# Reshaping a minibinder for a leucine-rich repeat variant

Our target is a leucine-rich repeat variant from Actinomycetes, possibly a single domain of it: MSTPADHLALASAEKDSTVLRRLAHSPYPFVWQALAANPHTPPSALLDLSAARDSSWNDNRLLRLLAEHPAADATVLRAVRDAVAEKLEEGERPFAAVLALADRPELEAETVRSLGNLAGPRLVYAACSPRD

Our starting point is a 73-residue minibinder: MMSREEREFRKDELLARIAFLESNIKEAEADFAEFYRRSIGELDEADYREFKKIMRELREKLRKYEAELRRLS

Structure prediction before any mutation:
Amino acid sequence: MSTPADHLALASAEKDSTVLRRLAHSPYPFVWQALAANPHTPPSALLDLSAARDSSWNDNRLLRLLAEHPAADATVLRAVRDAVAEKLEEGERPFAAVLALADRPELEAETVRSLGNLAGPRLVYAACSPRD
Amino acid sequence: MMSREEREFRKDELLARIAFLESNIKEAEADFAEFYRRSIGELDEADYREFKKIMRELREKLRKYEAELRRLS
């Protein structure tokens, strides 16, 4: 039985898409975040991760990482957009994920405007402020 | 009835989840402090509500895992 540490090590360093796809079904949010940060993670695994849930903090962080991922195709980005919109409608403020989606040319301008309307100007303003 | 092997695996899992939650709480506090600084102290009620919700969820999960770990120990 592999340990949580074994899963994390593989998620961080592995390049084999078959192994990475299997790890996307791990029950550990720290593995999900490692997969979302691994440039070798394939789109099918990214799509599975877009539905993974743990807590408001970890969900929002995961969705941001998926929106920024170099392998995220239009299907993945639309799934992330839908998840972010749902969270905004529930009163959450996943501002980093909203900004990351807004930077993706694969999403239509109307889709991005719709997210901005849900997020409100205050949240968007704070997310766009320089971080130093 | 949980075997010795299953109990030890779950204890390892809980320790990893607890450590991750403790890190999440510190990171969320730091992130909110930075968000406040970047907003020049002009946060509204929704910003505070979101932060309180995040902290409540993280602390509740932490308490649940800690309680389970105690039961297995």
């Amino acid at each position: 039985m592999s340990t949580p540490a074994d899963h994390l090590a593989l998620a961080s360093a592995e390049k084999d898409s078959t192994v990475l796809r299997r790890l996307a079904h791990s029950p550990y949010p720290f593995v999900w975040q490692a997969l979302a940060a691994n440039p070798h993670t394939p789109p099918s695994a990214l799509l599975d991760l877009s539905a993974a849930r743990d807590s408001s903090w970890n969900d929002n962080r995961l969705l941001r990482l998926l929106a920024e991922h170099p392998a995220a195709d239009a299907t993945v980005l639309r799934a992330v957009r839908d998840a972010v919109a749902e969270k905004l409608e529930e009163g959450e403020r996943p501002f980093a994920a909203v900004l990351a989606l807004a930077d993706r040319p694969e999403l239509e301008a109307e889709t991005v405007r719709s997210l901005g309307n849900l997020a409100g100007p205050r949240l968007v303003y704070a997310a766009c402020s320089p971080r130093d | 009835m949980m075997s010795r092997e299953e109990r030890e695996f779950r204890k390892d899992e809980l320790l990893a989840r607890i450590a991750f939650l403790e890190s999440n709480i510190k990171e969320a506090e730091a992130d909110f402090a930075e968000f406040y600084r970047r907003s020049i102290g002009e946060l509204d009620e929704a910003d505070y509500r979101e932060f309180k919700k995040i902290m409540r969820e993280l602390r509740e999960k932490l308490r649940k895992y800690e309680a389970e770990l105690r039961r297995l120990s």

Every structure and every change in binding that we discuss is a computer's prediction, and none has been observed in an experiment.

Let's look at the site. The binder's first helix runs past target Pro4, Tyr28, Pro29 and Phe30, then joins the second helix around target Trp57. Farther along lie the target's charged Glu92, Arg93 and Arg122. We compare each mutant with the parent, meaning the leading design at that moment.

## Mutant 1

We begin with Phe9 to Asn, and the predicted call is weaker binding. Binder Phe9 only grazes the target's first four residues and Tyr28. Yet with a small polar amide there, the binder cannot be placed reliably. So light a contact hardly explains the loss, and we keep the parent.

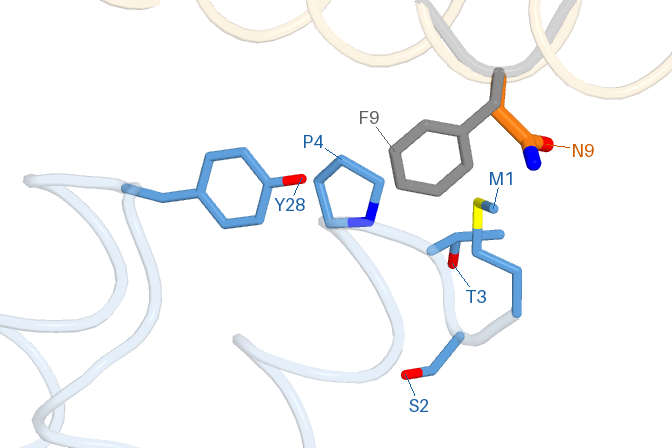
Phe9 to Asn near target Pro4 and Tyr28, with the old side chain gray, the new one orange and the target's residues blue. Only one of the repeated predictions is pictured each time, with dashes for its possible hydrogen bonds; the discussion ignores those that don't recur across predictions.

## Mutant 2

It would seem that Glu13 to Ala leaves predicted affinity far lower. Glu13, on the first helix, rests against target Pro4 and Tyr28, and the mutant has no dependable placement. Glutamate has a short hydrocarbon stem that can lie against rings, and alanine probably gives up that reach.

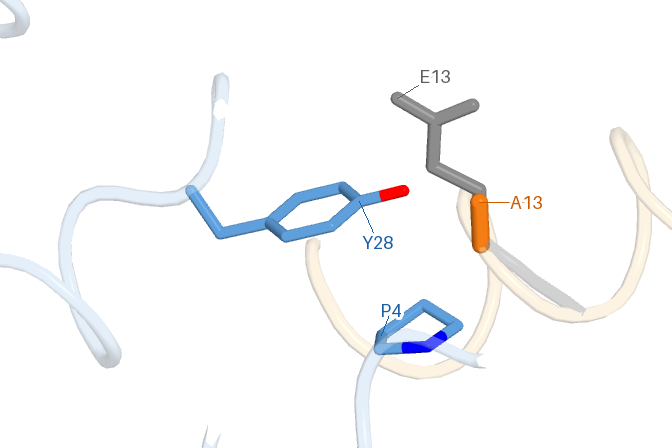
Glu13 to Ala beside target Pro4 and Tyr28.

## Mutant 3

Should the binder carry Phe9 to Val, Ile54 to Leu and Glu57 to Asp, its affinity is expected to fall sharply. On the parent's second helix, Ile54 leans on target Trp57, while Glu57 hydrogen-bonds to target Ser56. The mutant's arrangement is uncertain, and we cannot divide the blame among three mutations.

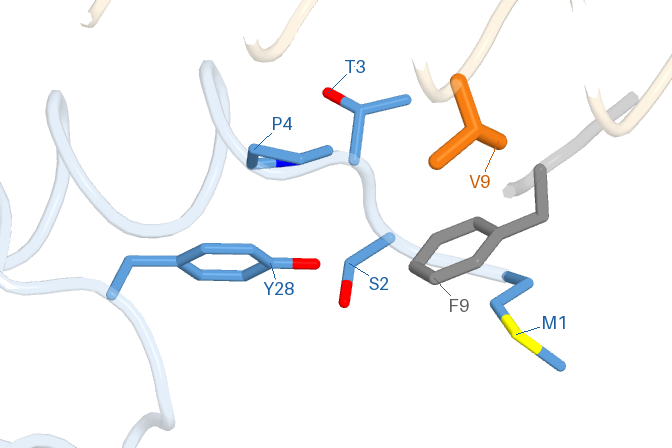
Phe9 to Val near target Pro4 and Tyr28.

## Mutant 4

Ala28 to Ile weakens predicted binding. Binder Ala28 sits against target Trp57, and no convincing complex emerges with isoleucine. More hydrophobic surface can help where there is room, but here a branched side chain may crowd the ring.

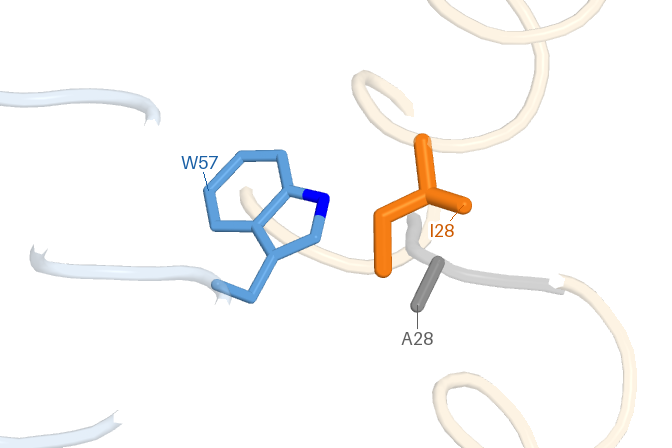
Ala28 to Ile beside target Trp57.

## Mutant 5

For Phe9 to Gln with Glu42 to Trp, the computed call is much weaker binding. Glu42, in the binder's loop, only brushes target Arg122. Both mutations alter marginal contacts, and the mutant cannot be positioned with confidence, so the cause stays open.

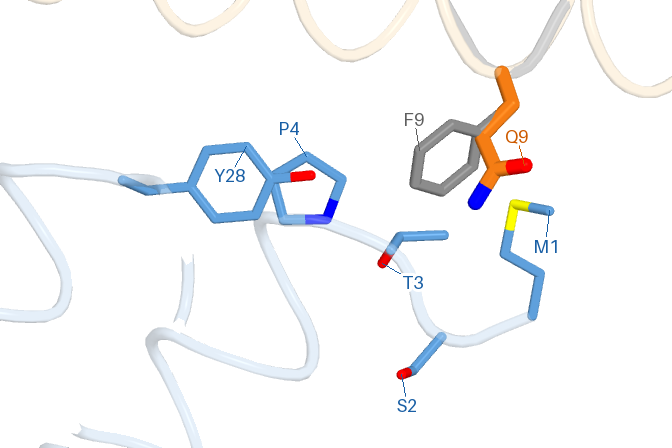
Phe9 to Gln near target Pro4 and Tyr28.

## Mutant 6

Glu50 to Lys with Ile54 to Phe would seem to leave modelled affinity lower. Binder Glu50 lies close to the like charge of target Glu92. Lysine hydrogen-bonds to the backbone of target Gly91, but meets a like charge of its own in target Arg93. Phe54 still touches target Trp57, while binder Asp47 loses its salt bridge to target Arg122. We may have traded one repulsion for another, though either mutation could be responsible.

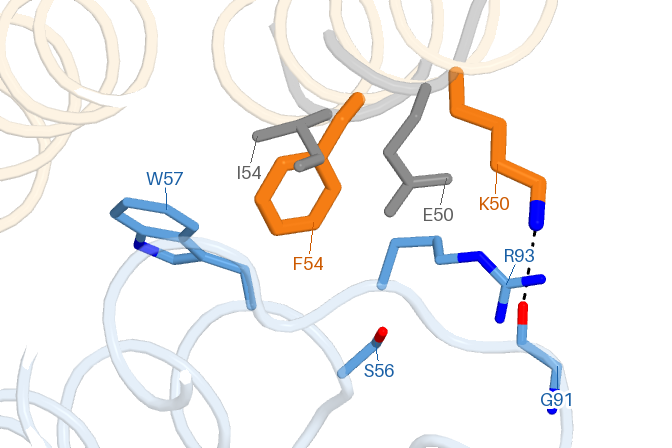
Glu50 to Lys and Ile54 to Phe, with target Ser56, Trp57, Gly91 and Arg93.

## Mutant 7

Should we combine Asn24 to Lys, Glu34 to Gln and Glu50 to Asp, predicted affinity drops steeply. Binder Asn24 touches target Trp57 and hydrogen-bonds to target Asn58, whereas Glu34 merely skims target Arg131. Losing that hydrogen bond is a plausible cost, but with three mutations and no trustworthy placement, it remains a guess.

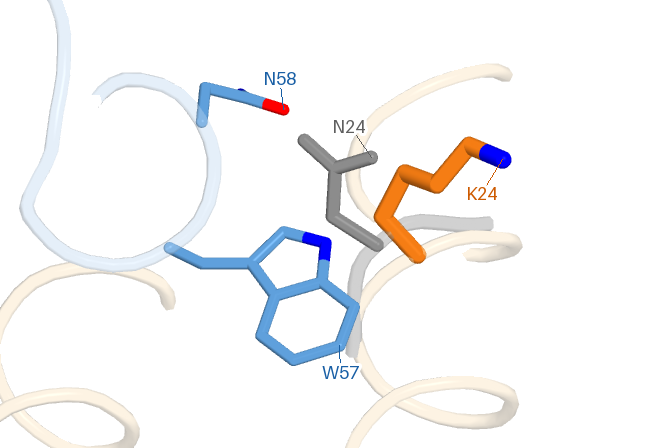
Asn24 to Lys beside target Trp57 and Asn58.

## Mutant 8

Glu13 to Lys greatly weakens computed binding, and the binder's position again becomes uncertain. Lysine has plenty of reach toward target Pro4 and Tyr28, so length alone is not enough. Taken with alanine, this suggests that glutamate's shape or acidic tip matters too.

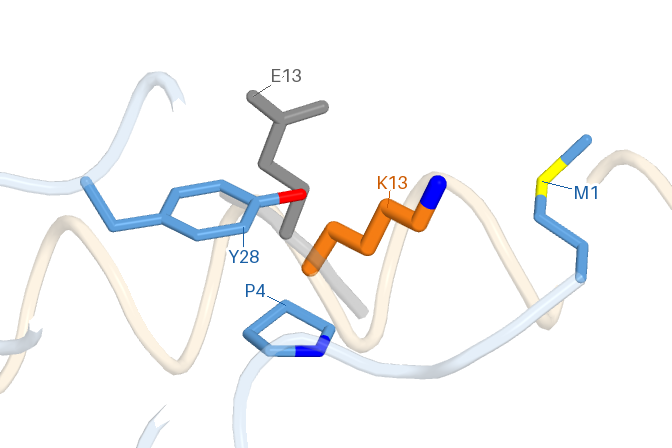
Glu13 to Lys near target Met1, Pro4 and Tyr28.

## Mutant 9

For Ile54 to Tyr, the predicted call is weaker binding. Tyrosine still meets target Trp57. Some contacts appear elsewhere, but binder Asn24 loses touch with that tryptophan, and Glu13 with target Tyr28. The bulkier ring may nudge the binder out of position, which would also fit the earlier Phe54.

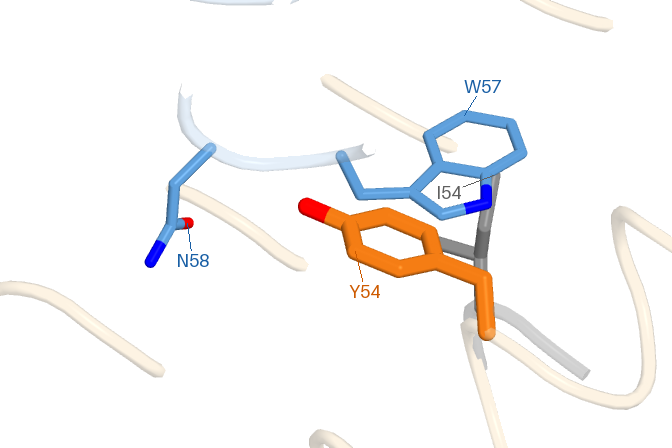
Ile54 to Tyr beside target Trp57 and Asn58.

## Mutant 10

It would seem that Phe9 to Met leaves predicted affinity lower, with no well-defined complex. Methionine is sizeable and hydrophobic, so those qualities appear insufficient near the start of the target chain. Perhaps a flat, rigid ring is what counts.

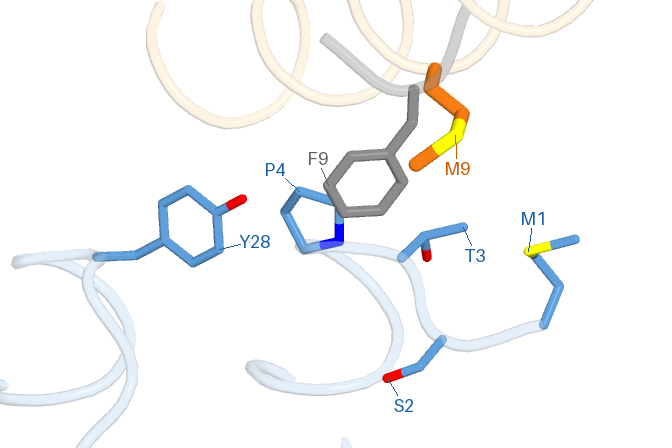
Phe9 to Met near target Pro4 and Tyr28.

## Mutant 11

Should the binder carry Glu13 to Asp and Ala28 to Phe, its affinity is expected to fall. One mutation shortens the side chain facing target Pro4 and Tyr28, and the other adds bulk against target Trp57. The placement is unreliable, and either could be at fault. Our parent is still the starting design.

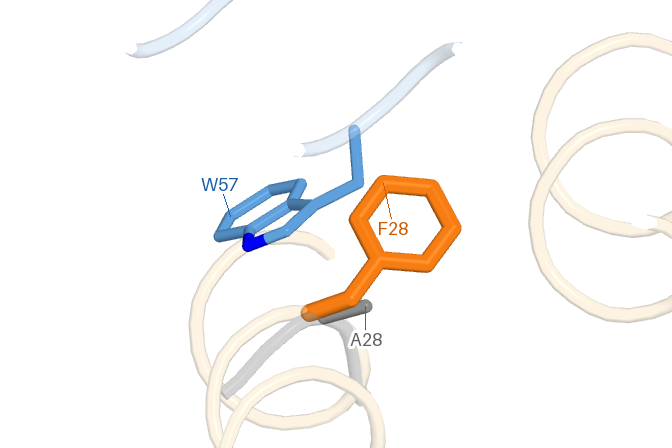
Ala28 to Phe beside target Trp57.

## Mutant 12

Ala16 to Val with Glu42 to Arg greatly improves predicted binding. On the first helix, Ala16 touches target Phe30, and valine reaches target Ala5 as well, plausibly filling a small hydrophobic gap. Arg42, like the glutamate before it, only brushes target Arg122. Valine offers the more visible explanation, but neither mutation is tested alone. We carry both into a new parent.

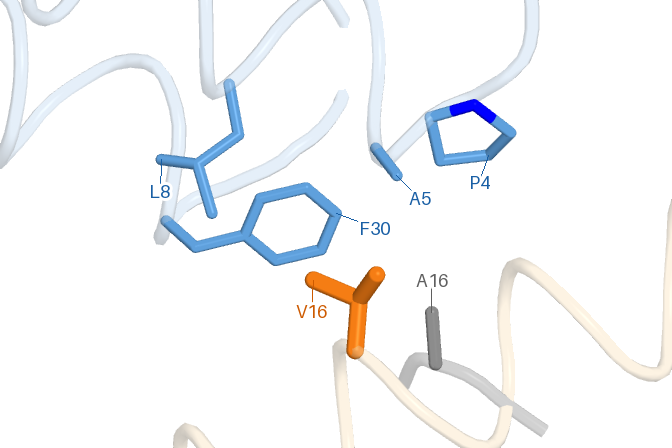
Ala16 to Val among target Pro4, Ala5, Leu8 and Phe30.

## Mutant 13

For Phe9 to Tyr, the computed call is about the same. In this parent, Phe9 contacts target Met1 and Pro4. Tyrosine contacts Thr3 and Pro4 and hydrogen-bonds to target Tyr28, with no clear benefit. That fits a preference for an aromatic ring, with the hydroxyl optional. We keep phenylalanine.

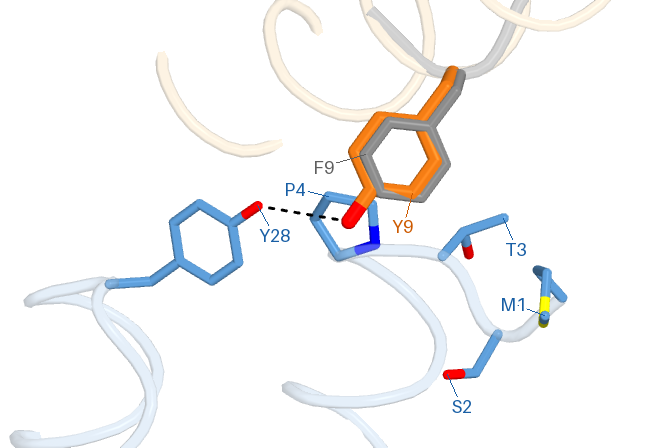
Phe9 to Tyr near target Met1, Thr3, Pro4 and Tyr28.

## Mutant 14

Asp12 to Glu would seem to leave modelled affinity lower. Here binder Asp12 touches target Thr3 and hydrogen-bonds to the backbone of target Ala5, while glutamate makes no lasting contact. The charge is unchanged, so the extra carbon probably spoils the geometry. Aspartate stays.

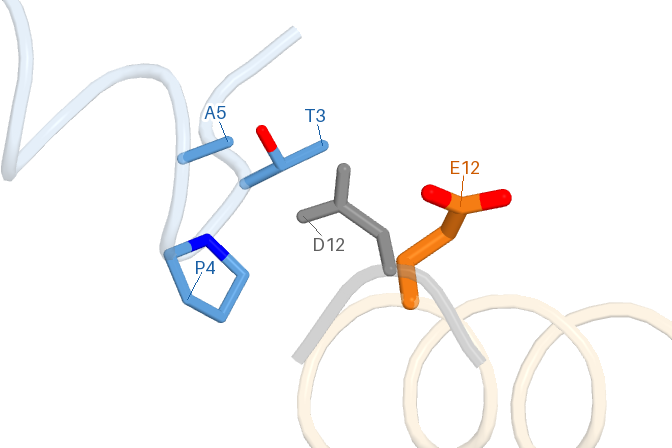
Asp12 to Glu near target Thr3, Pro4 and Ala5.

## Mutant 15

Should the binder carry Glu50 to Tyr, its affinity is predicted to rise. The like-charge encounter with target Glu92 disappears. Tyrosine lies against target Glu92 and Arg93, and hydrogen-bonds to Asn60, Glu92 and the backbone of Arg93. Binder Lys53 also gains a salt bridge to Glu92 and a hydrogen bond to target Ser56. A neutral ring with a polar tip seems well suited to this patch of mixed charge, and the mutant becomes our parent.

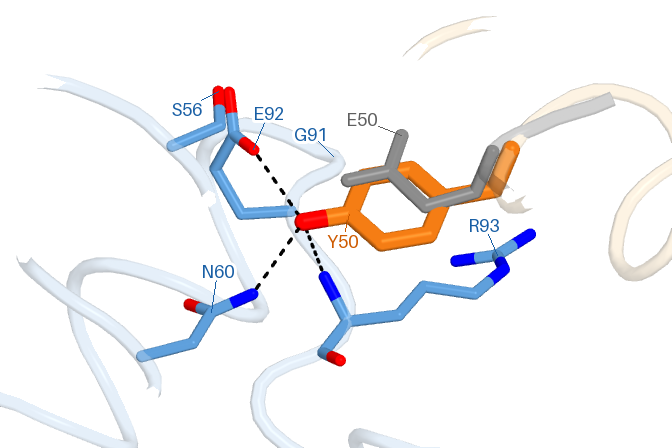
Glu50 to Tyr among target Asn60, Glu92 and Arg93.

## Mutant 16

Together, Asp12 to Glu, Glu27 to Gln and Tyr50 to Asn greatly weaken predicted binding. Position 12 only skims the target before and after. Gln27 trades a salt bridge with target Arg61 for contact with target Trp57. Asn50 still touches target Arg93 but loses all of tyrosine's hydrogen bonds, and binder Lys53 loses its salt bridge. Dismantling that network is a likely cost, though the other mutations may contribute. We keep the parent.

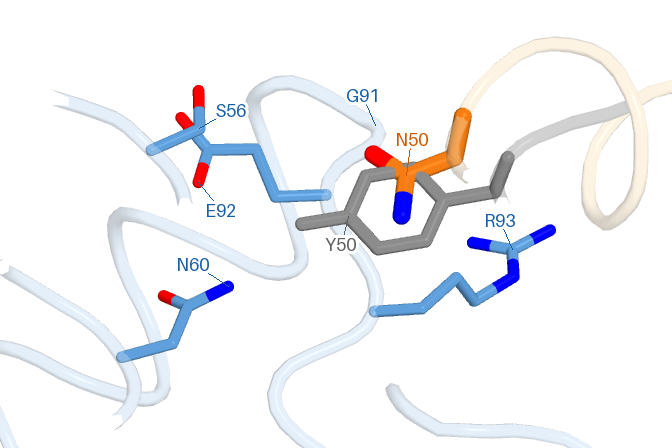
Tyr50 to Asn among target Asn60, Glu92 and Arg93.

## Mutant 17

For Glu57 to Ala, the predicted call is no real difference. By now binder Glu57 only grazes target Ser56, and alanine has no persistent contact. Binder Lys53 loses its bonds to target Ser56 and Glu92, while Phe35 picks up target Ala126. The glutamate appears dispensable in this parent, but the mutation is not carried forward.

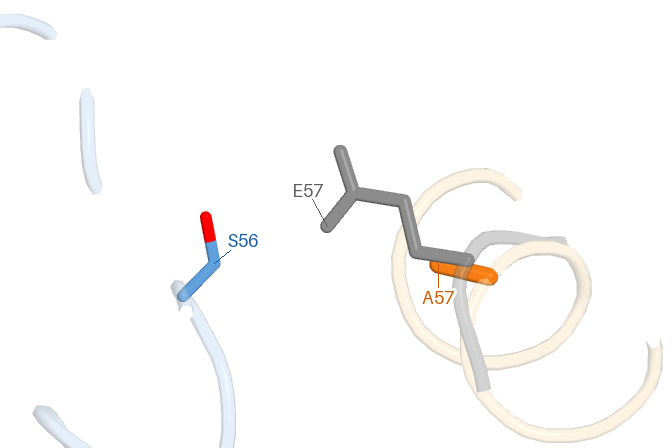
Glu57 to Ala near target Ser56.

## Mutant 18

It would seem that Glu13 to Gln with Phe20 to Trp leaves computed affinity lower. Gln13 keeps target Pro4 but loses Tyr28. Trp20 stays against target Pro29, Phe30 and Gln33 and adds a hydrogen bond to Gln33, but both it and binder Asn24 lose their links to target Asn58. The new bond apparently cannot cover the losses, and we cannot single out either mutation.

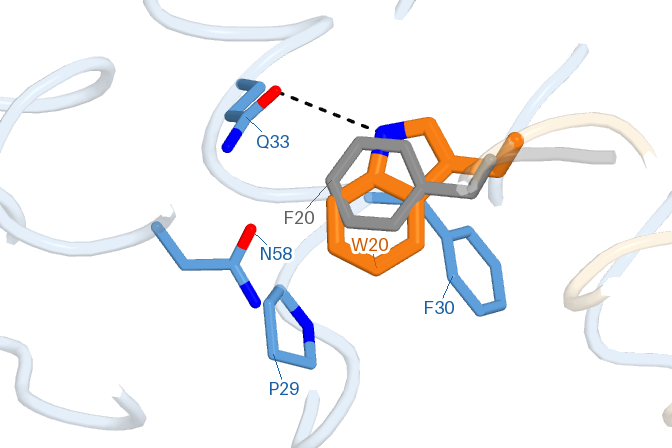
Phe20 to Trp among target Pro29, Phe30, Gln33 and Asn58.

## Mutant 19

Should the binder carry Arg17 to Trp, Glu27 to Asn and Phe51 to His, its affinity is expected to rise. Arg17 touches target Phe30, and tryptophan's broad ring covers Pro29 too. Asn27 gives up the salt bridge to target Arg61 but still touches it, and adds target Trp57. Position 51, on the second helix, makes no regular target contact either way. Binder Glu13 also gains a hydrogen bond to target Tyr28. Broader packing may explain the gain, but the credit is shared, and we keep all three.

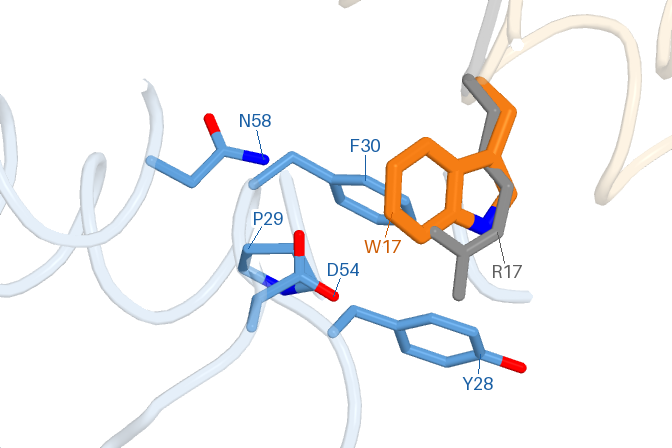
Arg17 to Trp near target Tyr28, Pro29 and Phe30.

## The resulting design

That mutant is our best overall, predicted to bind far better than the start, with a confidently modelled interface. It carries Ala16 to Val, Arg17 to Trp, Glu27 to Asn, Glu42 to Arg, Glu50 to Tyr and Phe51 to His.

Here is its sequence: MMSREEREFRKDELLVWIAFLESNIKNAEADFAEFYRRSIGRLDEADYRYHKKIMRELREKLRKYEAELRRLS

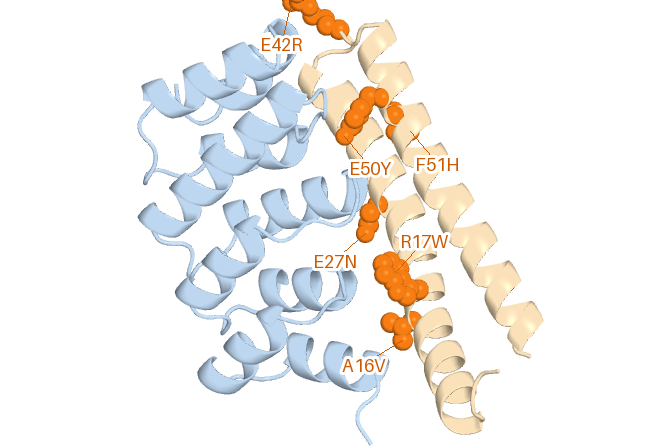
The whole final complex, with the target pale blue, the binder pale orange and the side chains that differ from the start as orange spheres.

## What this target wants

Around target Pro4 and Tyr28, the predictions favor an aromatic ring at binder position 9 and glutamate at 13, with aspartate over glutamate at 12. Over target Phe30 and its neighbors, they favor the hydrophobic cover of Val16, Trp17 and Phe20, though the first two arrive alongside other mutations.

Target Trp57 is ringed by binder Asn24, Asn27, Ala28, Asp31, Ile54 and Leu58. Here the predictions favor keeping 28 small and 54 aliphatic. Beside target Glu92 and Arg93, they favor tyrosine at 50, which offers both a ring and hydrogen bonds.

The things to avoid, by these predictions, are losing the ring at 9, replacing Glu13, crowding target Trp57 and putting a charge at 50, next to both an acid and a base.